Client: A tryptophan sits among acidic side chains on the helices of my target, a bAvd-like domain-containing protein from Clostridia. What suits that surface?

The target sequence is: MNADFKILQKTYDMILYGNECLRQFPKHEKHVMAADIRKTMSEITHLIIRANKKYHKKTTLQEIDIELEWLRMQIRLAADLKVRYLPLRKYEHWSKMLNEIGRMLGGWMKSAK

My starting nanobody is: EVQLVESGGGVVQPGRSLRLSCAASGFTLSDYVMHWVRQAPGKGLEWIGNIGSSGRTHYNPSLKSLVTISRDDSTNTLYLQMNSLRAEDTAIYYCARLKGGRFLRLTSPDENGYWGKGTLVTVSS

The two are predicted to dock like this:
């Protein structure tokens, strides 16, 4: 399994986990936050597929890196003590999945030279 | 050569709006993620937001109701619209082309990042 397929599989797994976490958000109070997080996860997937299809892909890989950092911030906010839509244990697991994807992305960025 | 030149700063009264510009040369803005960052007196760097190649924007949650980032590809110019300015918005404002995703924990310019010299905005009565 090549590196770009591996990162896509890990992103798929992360989305399944993330969507389960988001189901537990208060529906009537924070539809905007959960929807924004889903949109970010979808954009990461889209950019990964796009990078796999492009000849010159460096800027697309950099965009994935930026969207990952944005997603880390979004789930941190959801876990923040003031809102607590995301329990700490789930935040930690979701963060570990993002870090794994980030490490895979770092390797892909080096090989895309 | 890559250059970024910010303009539009100055002294402005609280409650007013201000639009900053960033003229880019040596590269096409729409090929890169572009960022706005500010530094208040005596404080560290604070990320404001960015705009990606497709026009998708992200904003610092503490500022998102205050700011809008846009881009004019025909003039290769990046904009920051700031509304309802307050004294705490006094800062030097920079546009930047940053390498990678470490924009939420900026401590100094990235080794491979390009920054303008900044434009000072002072919000004062």
């Amino acid at each position: 399994m090549n590196a770009d397929f591996k990162i896509l599989q890990k992103t798929y797994d992360m989305i399944l986990y993330g969507n389960e976490c988001l189901r537990q958000f208060p529906k009537h109070e924070k539809h905007v936050m959960a929807a924004d997080i889903r949109k970010t996860m979808s954009e990461i997937t889209h950019l990964i597929i796009r990078a796999n299809k492009k000849y010159h892909k460096k800027t697309t890989l950099q965009e994935i890196d930026i969207e990952l950092e944005w997603l880390r911030m979004q789930i941190r906010l959801a876990a923040d003590l003031k809102v607590r839509y995301l329990p700490l244990r789930k935040y930690e697991h979701w963060s570990k999945m993002l870090n794994e994807i980030g490490r895979m992305l770092g390797g892909w960025m080096k090989s895309a030279k | 050569e890559v250059q970024l030149v910010e303009s539009g700063g100055g002294v402005v009264q609280p409650g007013r709006s201000l639009r900053l510009s960033c003229a880019a040369s040596g590269f096409t803005l729409s090929d890169y993620v572009m960022h706005w960052v500010r530094q208040a007196p005596g404080k560290g760097l604070e990320w404001i937001g960015n705009i990606g190649s497709s026009g998708r924007t992200h904003y610092n949650p503490s500022l998102k109701s205050l700011v809008t980032i846009s881009r004019d590809d025909s003039t290769n110019t990046l904009y920051l619209q700031m509304n309802s300015l307050r004294a705490e918005d006094t800062a030097i404002y920079y546009c930047a082309r940053l390498k990678g995703g470490r924009f939420l924990r900026l401590t100094s310019p990235d080794e491979n990042g390009y920054w303008g010299k900044g434009t000072l905005v002072t919000v004062s009565s």

Consultant: Every structure and binding outcome here comes from computational prediction, with nothing measured. Numbering is sequential along each chain, without an antibody scheme. Each trial mutates the best nanobody so far, the working design.

Client: I need at least the starting design's binding. Does H to L at position 58, with K to L at position 99, clear that bar?

Consultant: No, it is predicted to fall far short. In CDR2, H58 hydrogen-bonds to and rests against target E67 and W70, while K99 in CDR3 grazes target Q62. Leucine's side chain cannot make those bonds, but the variant has no reliable placement, so the cause is uncertain.

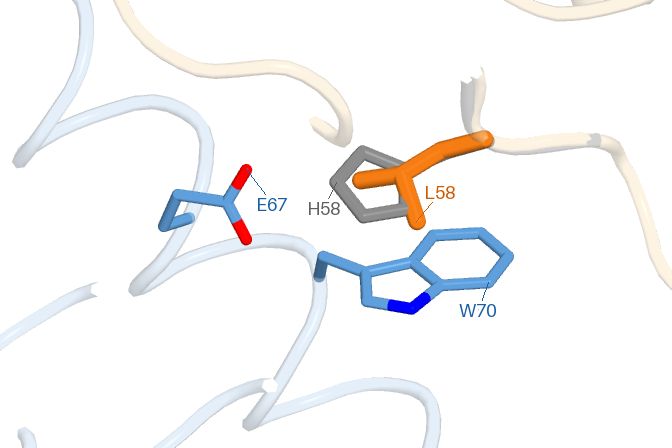
H to L at position 58, overlaid on the earlier pose, with the old side chain gray, the new one orange, and target E67 and W70 blue. Only one of the repeated predictions is pictured each time, with dashes for its possible hydrogen bonds; the text goes by what most predictions agree on, which may be fewer bonds.

Client: Does H to Q at position 35, with S to R at position 53, improve binding, or is it a liability?

Consultant: It's a large predicted liability. H35 in CDR1 brushes target I66, and S53 in CDR2 hydrogen-bonds to target E63. No convincing complex emerges afterward. Arginine may be too bulky despite its attractive charge, though either mutation could be responsible.

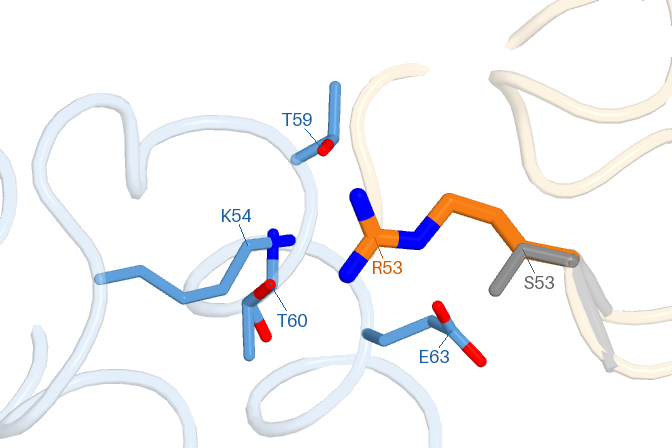
S to R at position 53, overlaid on the earlier pose near target K54, T59, T60 and E63.

Client: Does G to L at position 52, with G to H at position 100, do anything at all?

Consultant: Yes, it strengthens predicted binding and becomes the working design. G52 in CDR2 hardly reaches target E63, whereas leucine lies against target E63 and E67, plausibly covering their carbon stems. H100 in CDR3 only skims target D65. Elsewhere, binder D31 gains a backbone hydrogen bond to target T59, while binder H58 loses its bond to target W70.

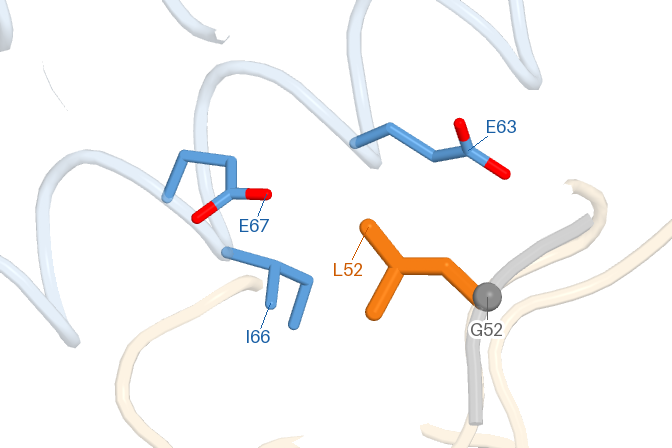
G to L at position 52, with target E63, I66 and E67.

Client: Could Y to S at position 59, with L to Y at position 104, weaken the interaction?

Consultant: Yes, it is expected to. CDR2 position 59 still grazes target W70, and CDR3 position 104 still rests on target E69 and M73. The contacts don't explain the drop.

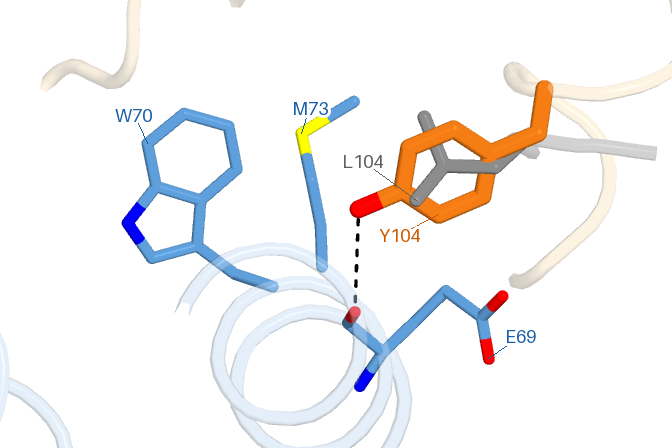
L to Y at position 104, with target E69, W70 and M73.

Client: What follows from R to T at position 56 with G to Q at position 101?

Consultant: Decline, predicted to be steep. R56 in CDR2 forms a salt bridge with target E67, hydrogen-bonds to target T40 and leans on target E43. The backbone of G101 in CDR3 bonds to target D65. The variant has no dependable placement, perhaps because one or both anchors are disrupted.

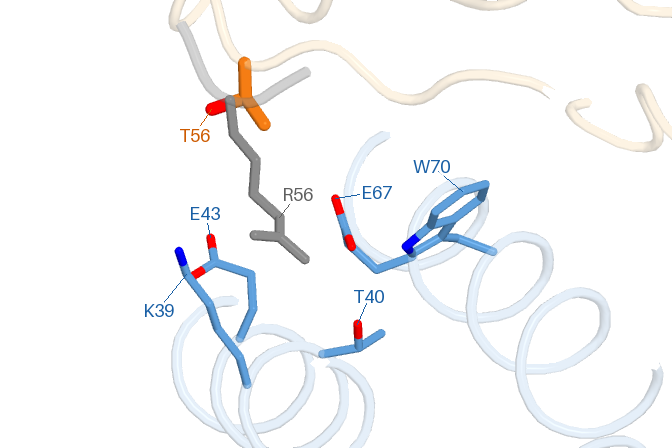
R to T at position 56, with target T40, E43 and E67.

Client: We're deciding what to keep. Should H to G at position 100 bind worse than the working design?

Consultant: No, it is predicted to bind about the same, so H100 stays. Both residues brush target D65, and glycine also grazes target I66. This points to binder L52 as the source of the earlier gain.

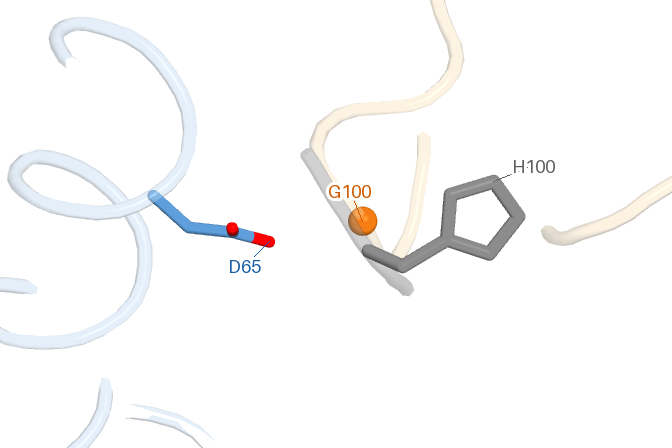
H to G at position 100, with target D65.

Client: Is D to H at position 31 at least as good as the working design?

Consultant: Yes, it surpasses it in the prediction and is carried forward. This CDR1 position trades its backbone hydrogen bond to target T59 for a faint touch, so contacts don't explain the gain. Removing a negative charge near an acidic surface may help.

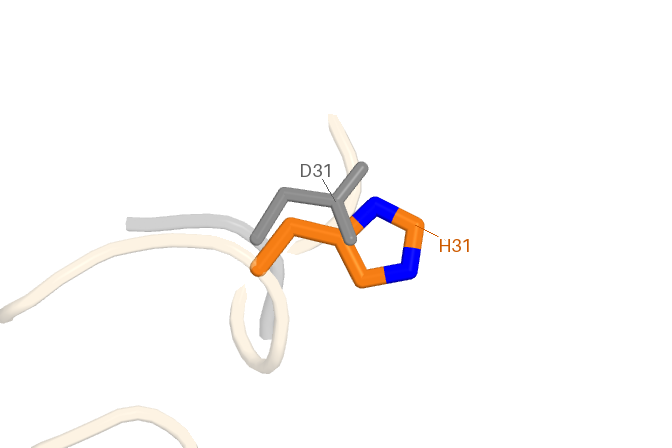
D to H at position 31, with no target residue close enough to draw.

Client: Is H to D at position 31, with H to L at position 58, an improvement or a liability?

Consultant: A serious liability, as modelled. Binder L58 stays against target W70 but lacks histidine's hydrogen bond to target E67, while position 31 still grazes target T59. The lost bond may matter, but this trial also undoes the previous gain.

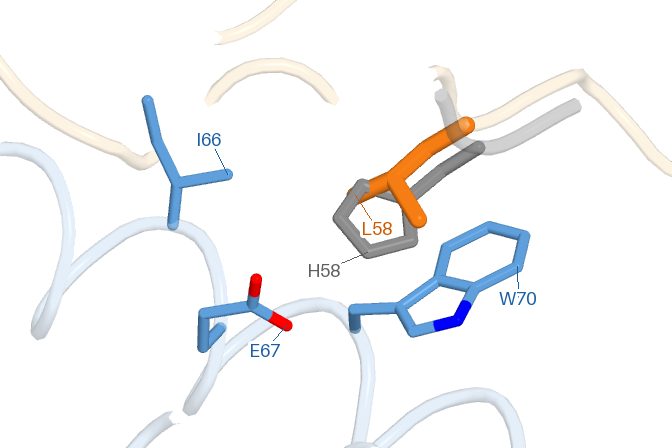
H to L at position 58, with target I66, E67 and W70.

Client: Does V to I at position 33, with L to F at position 52, affect binding?

Consultant: Yes, it greatly weakens predicted binding. I33 in CDR1 keeps valine's contacts with target E63 and I66, and binder F52 now reaches that I66 too. Binder R56 loses its hydrogen bond to target T40 and its packing against target E67, possibly through crowding.

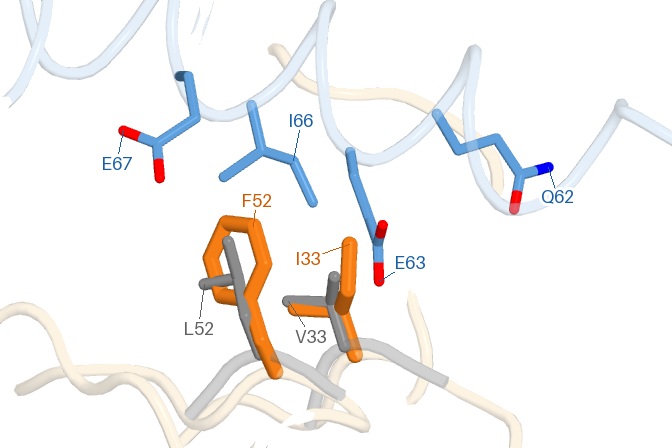
V to I at position 33 and L to F at position 52, with target E63, I66 and E67.

Client: Could L to F at position 52, with K to H at position 99, weaken the interaction?

Consultant: Unlikely; predicted binding stays similar, and the working design stands. Binder F52 adds target I66 to leucine's contacts, and H99, like lysine, only skims target Q62. Phenylalanine seems acceptable in this setting.

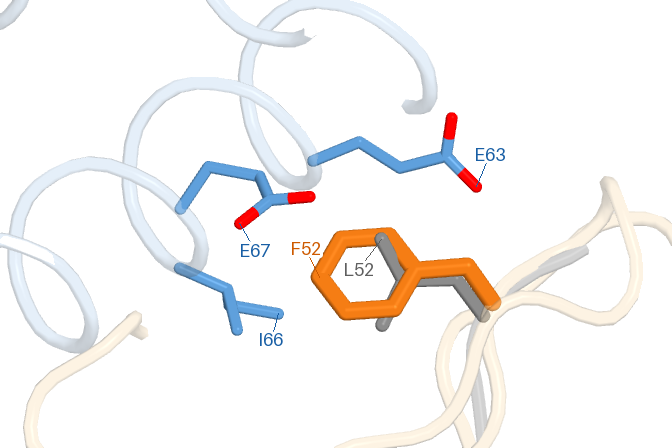
L to F at position 52, with target E63, I66 and E67.

Client: Give me a verdict on G to L at position 101 with R to K at position 102.

Consultant: Decline, and a large one by prediction. Binder L101 presses against target D65 but loses glycine's backbone hydrogen bond. K102 drops arginine's faint contact with target E69, and binder F103 leaves target W70. CDR3 may need glycine's flexibility, though this trial doesn't isolate it.

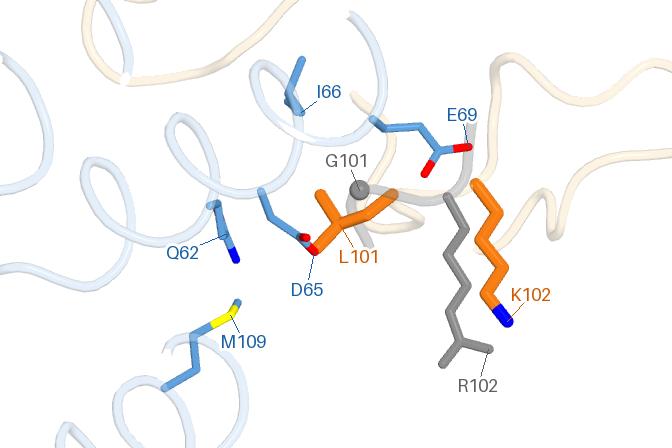
G to L at position 101 and R to K at position 102, with target D65, I66 and E69.

Client: Should Y to F at position 59, with L to Y at position 104, bind worse than the working design?

Consultant: Yes, far worse is the prediction. Binder position 59 still brushes target W70. Y104 adds a hydrogen bond to target E69, yet binder F103 loses its contact with target W70. Both trials containing Y104 fare poorly, suggesting an awkward fit, but both also mutate position 59.

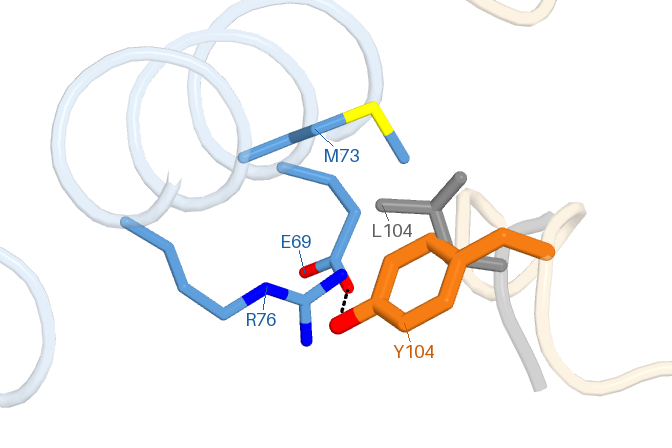
L to Y at position 104, with target E69, M73 and R76.

Client: I need to match the working design. Does H to R at position 58 manage that?

Consultant: No, its computed binding falls short. Arginine replaces the hydrogen bond to target E67 with a salt bridge and stays against target W70. However, binder L52 loses its packing, and binder S53 loses its backbone bond to target E63. The longer side chain may displace CDR2.

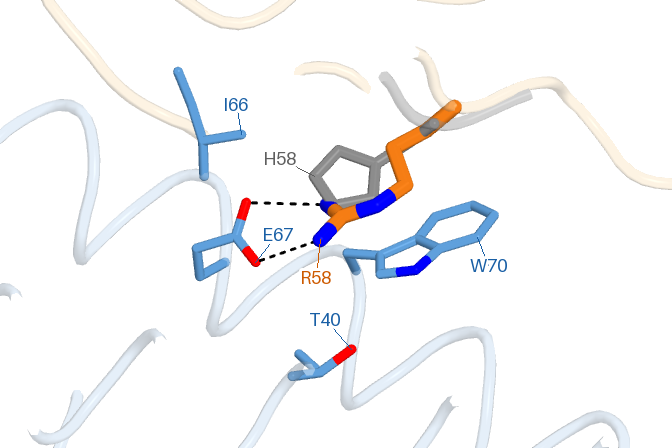
H to R at position 58, with target T40, I66, E67 and W70.

Client: Does S to F at position 53 help, or is it a liability?

Consultant: It's a major predicted liability. Serine hydrogen-bonds to target E63 through both backbone and side chain, while the variant cannot be placed with confidence. Like arginine earlier, phenylalanine may be too large, and it lacks the hydroxyl.

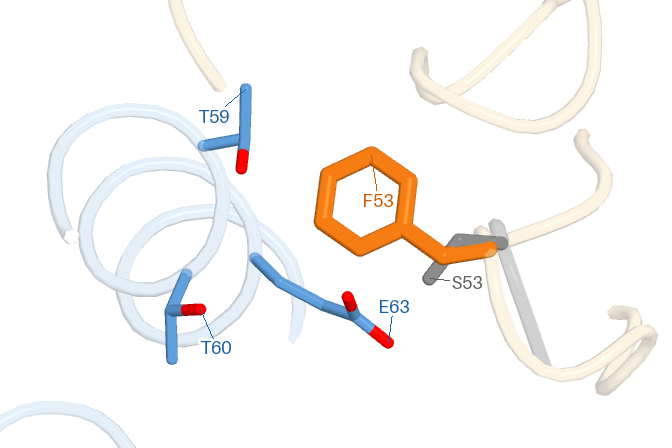
S to F at position 53, with target T59, T60 and E63.

Client: Does L to F at position 52 do anything by itself?

Consultant: Not really, it's neutral as modelled, so leucine stays. The ring keeps target E63 and E67 and adds target I66 without benefit. That implicates binder I33, alone or combined with F52, in their earlier decline.

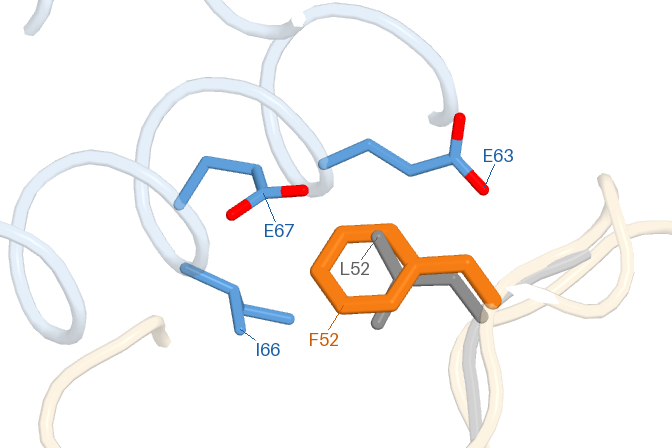
L to F at position 52, with target E63, I66 and E67.

Client: Could L to F at position 52, with R to Q at position 56, weaken binding?

Consultant: Yes, a severe weakening is predicted, with no trustworthy bound arrangement. Since F52 alone is neutral, losing binder R56 is the likely cause. Glutamine, like threonine, is shorter and uncharged, and cannot form the salt bridge with target E67.

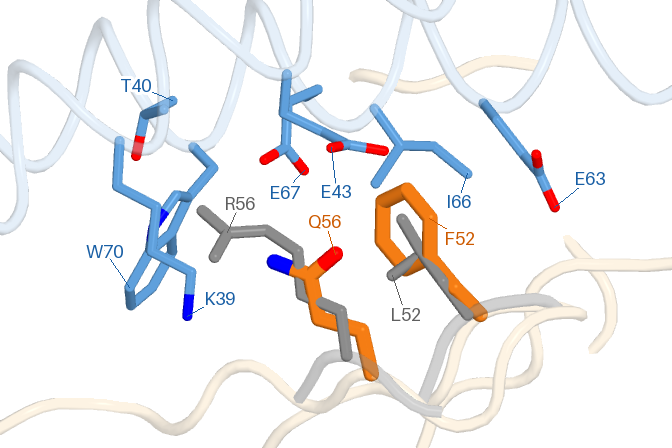
L to F at position 52 and R to Q at position 56, with target T40, E43, E63 and E67.

Client: What verdict describes Y to Q at position 32 with S to T at position 53?

Consultant: Improvement, according to the prediction, and both are kept. Neither residue at CDR1 position 32 touches the target steadily. T53 retains serine's hydrogen bonds to target E63 and adds packing there. Its extra methyl group may help, though the mutations aren't separated.

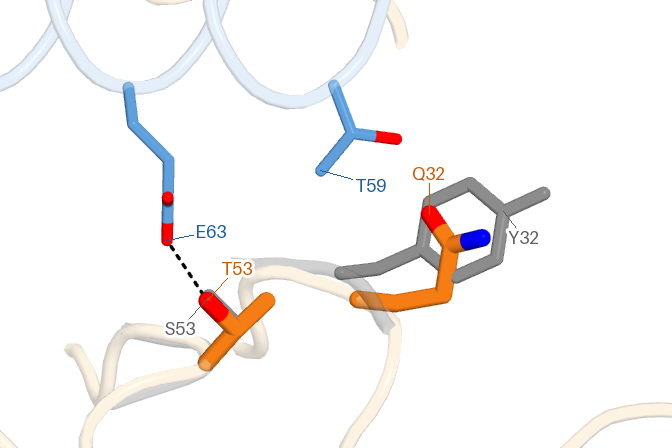
Y to Q at position 32 and S to T at position 53, with target T59 and E63.

Client: Which design is best overall?

Consultant: The one carrying H31, Q32, L52, T53 and H100, predicted to bind far better than the start.

Its sequence is: EVQLVESGGGVVQPGRSLRLSCAASGFTLSHQVMHWVRQAPGKGLEWIGNILTSGRTHYNPSLKSLVTISRDDSTNTLYLQMNSLRAEDTAIYYCARLKHGRFLRLTSPDENGYWGKGTLVTVSS

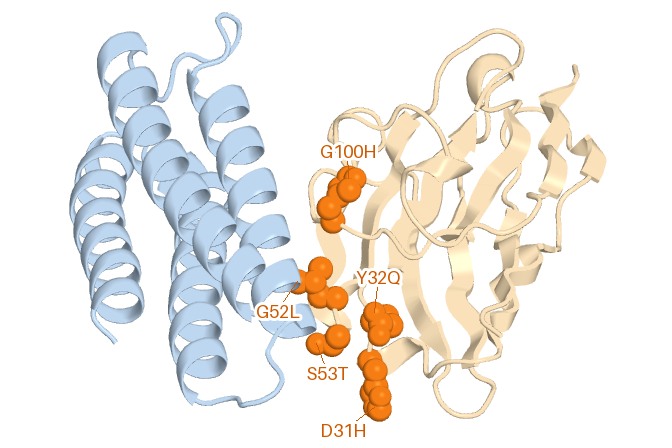
The final complex, with the target pale blue, the binder pale orange and side chains that differ from the start as orange spheres.

Client: So what does this target want from a binder?

Consultant: The predictions favor a CDR2 that both bonds to and covers the target's glutamates. That means leucine or phenylalanine at position 52, a small hydroxyl side chain at 53 for target E63, and arginine at 56 and histidine at 58 for target E67. In CDR3, they favor keeping G101 for its backbone bond to target D65. Binder V33, F103 and L104, with framework W47 and P61, cover the target's hydrophobic I66, W70, M73 and L77.

They disfavor bulk at binder position 53, losing arginine at 56, leucine or arginine at 58, and aspartate at 31. Larger side chains at 33, 101 and 104 also look risky, though that evidence comes from paired mutations. An added bond is no guarantee of better predicted binding when neighboring contacts give way.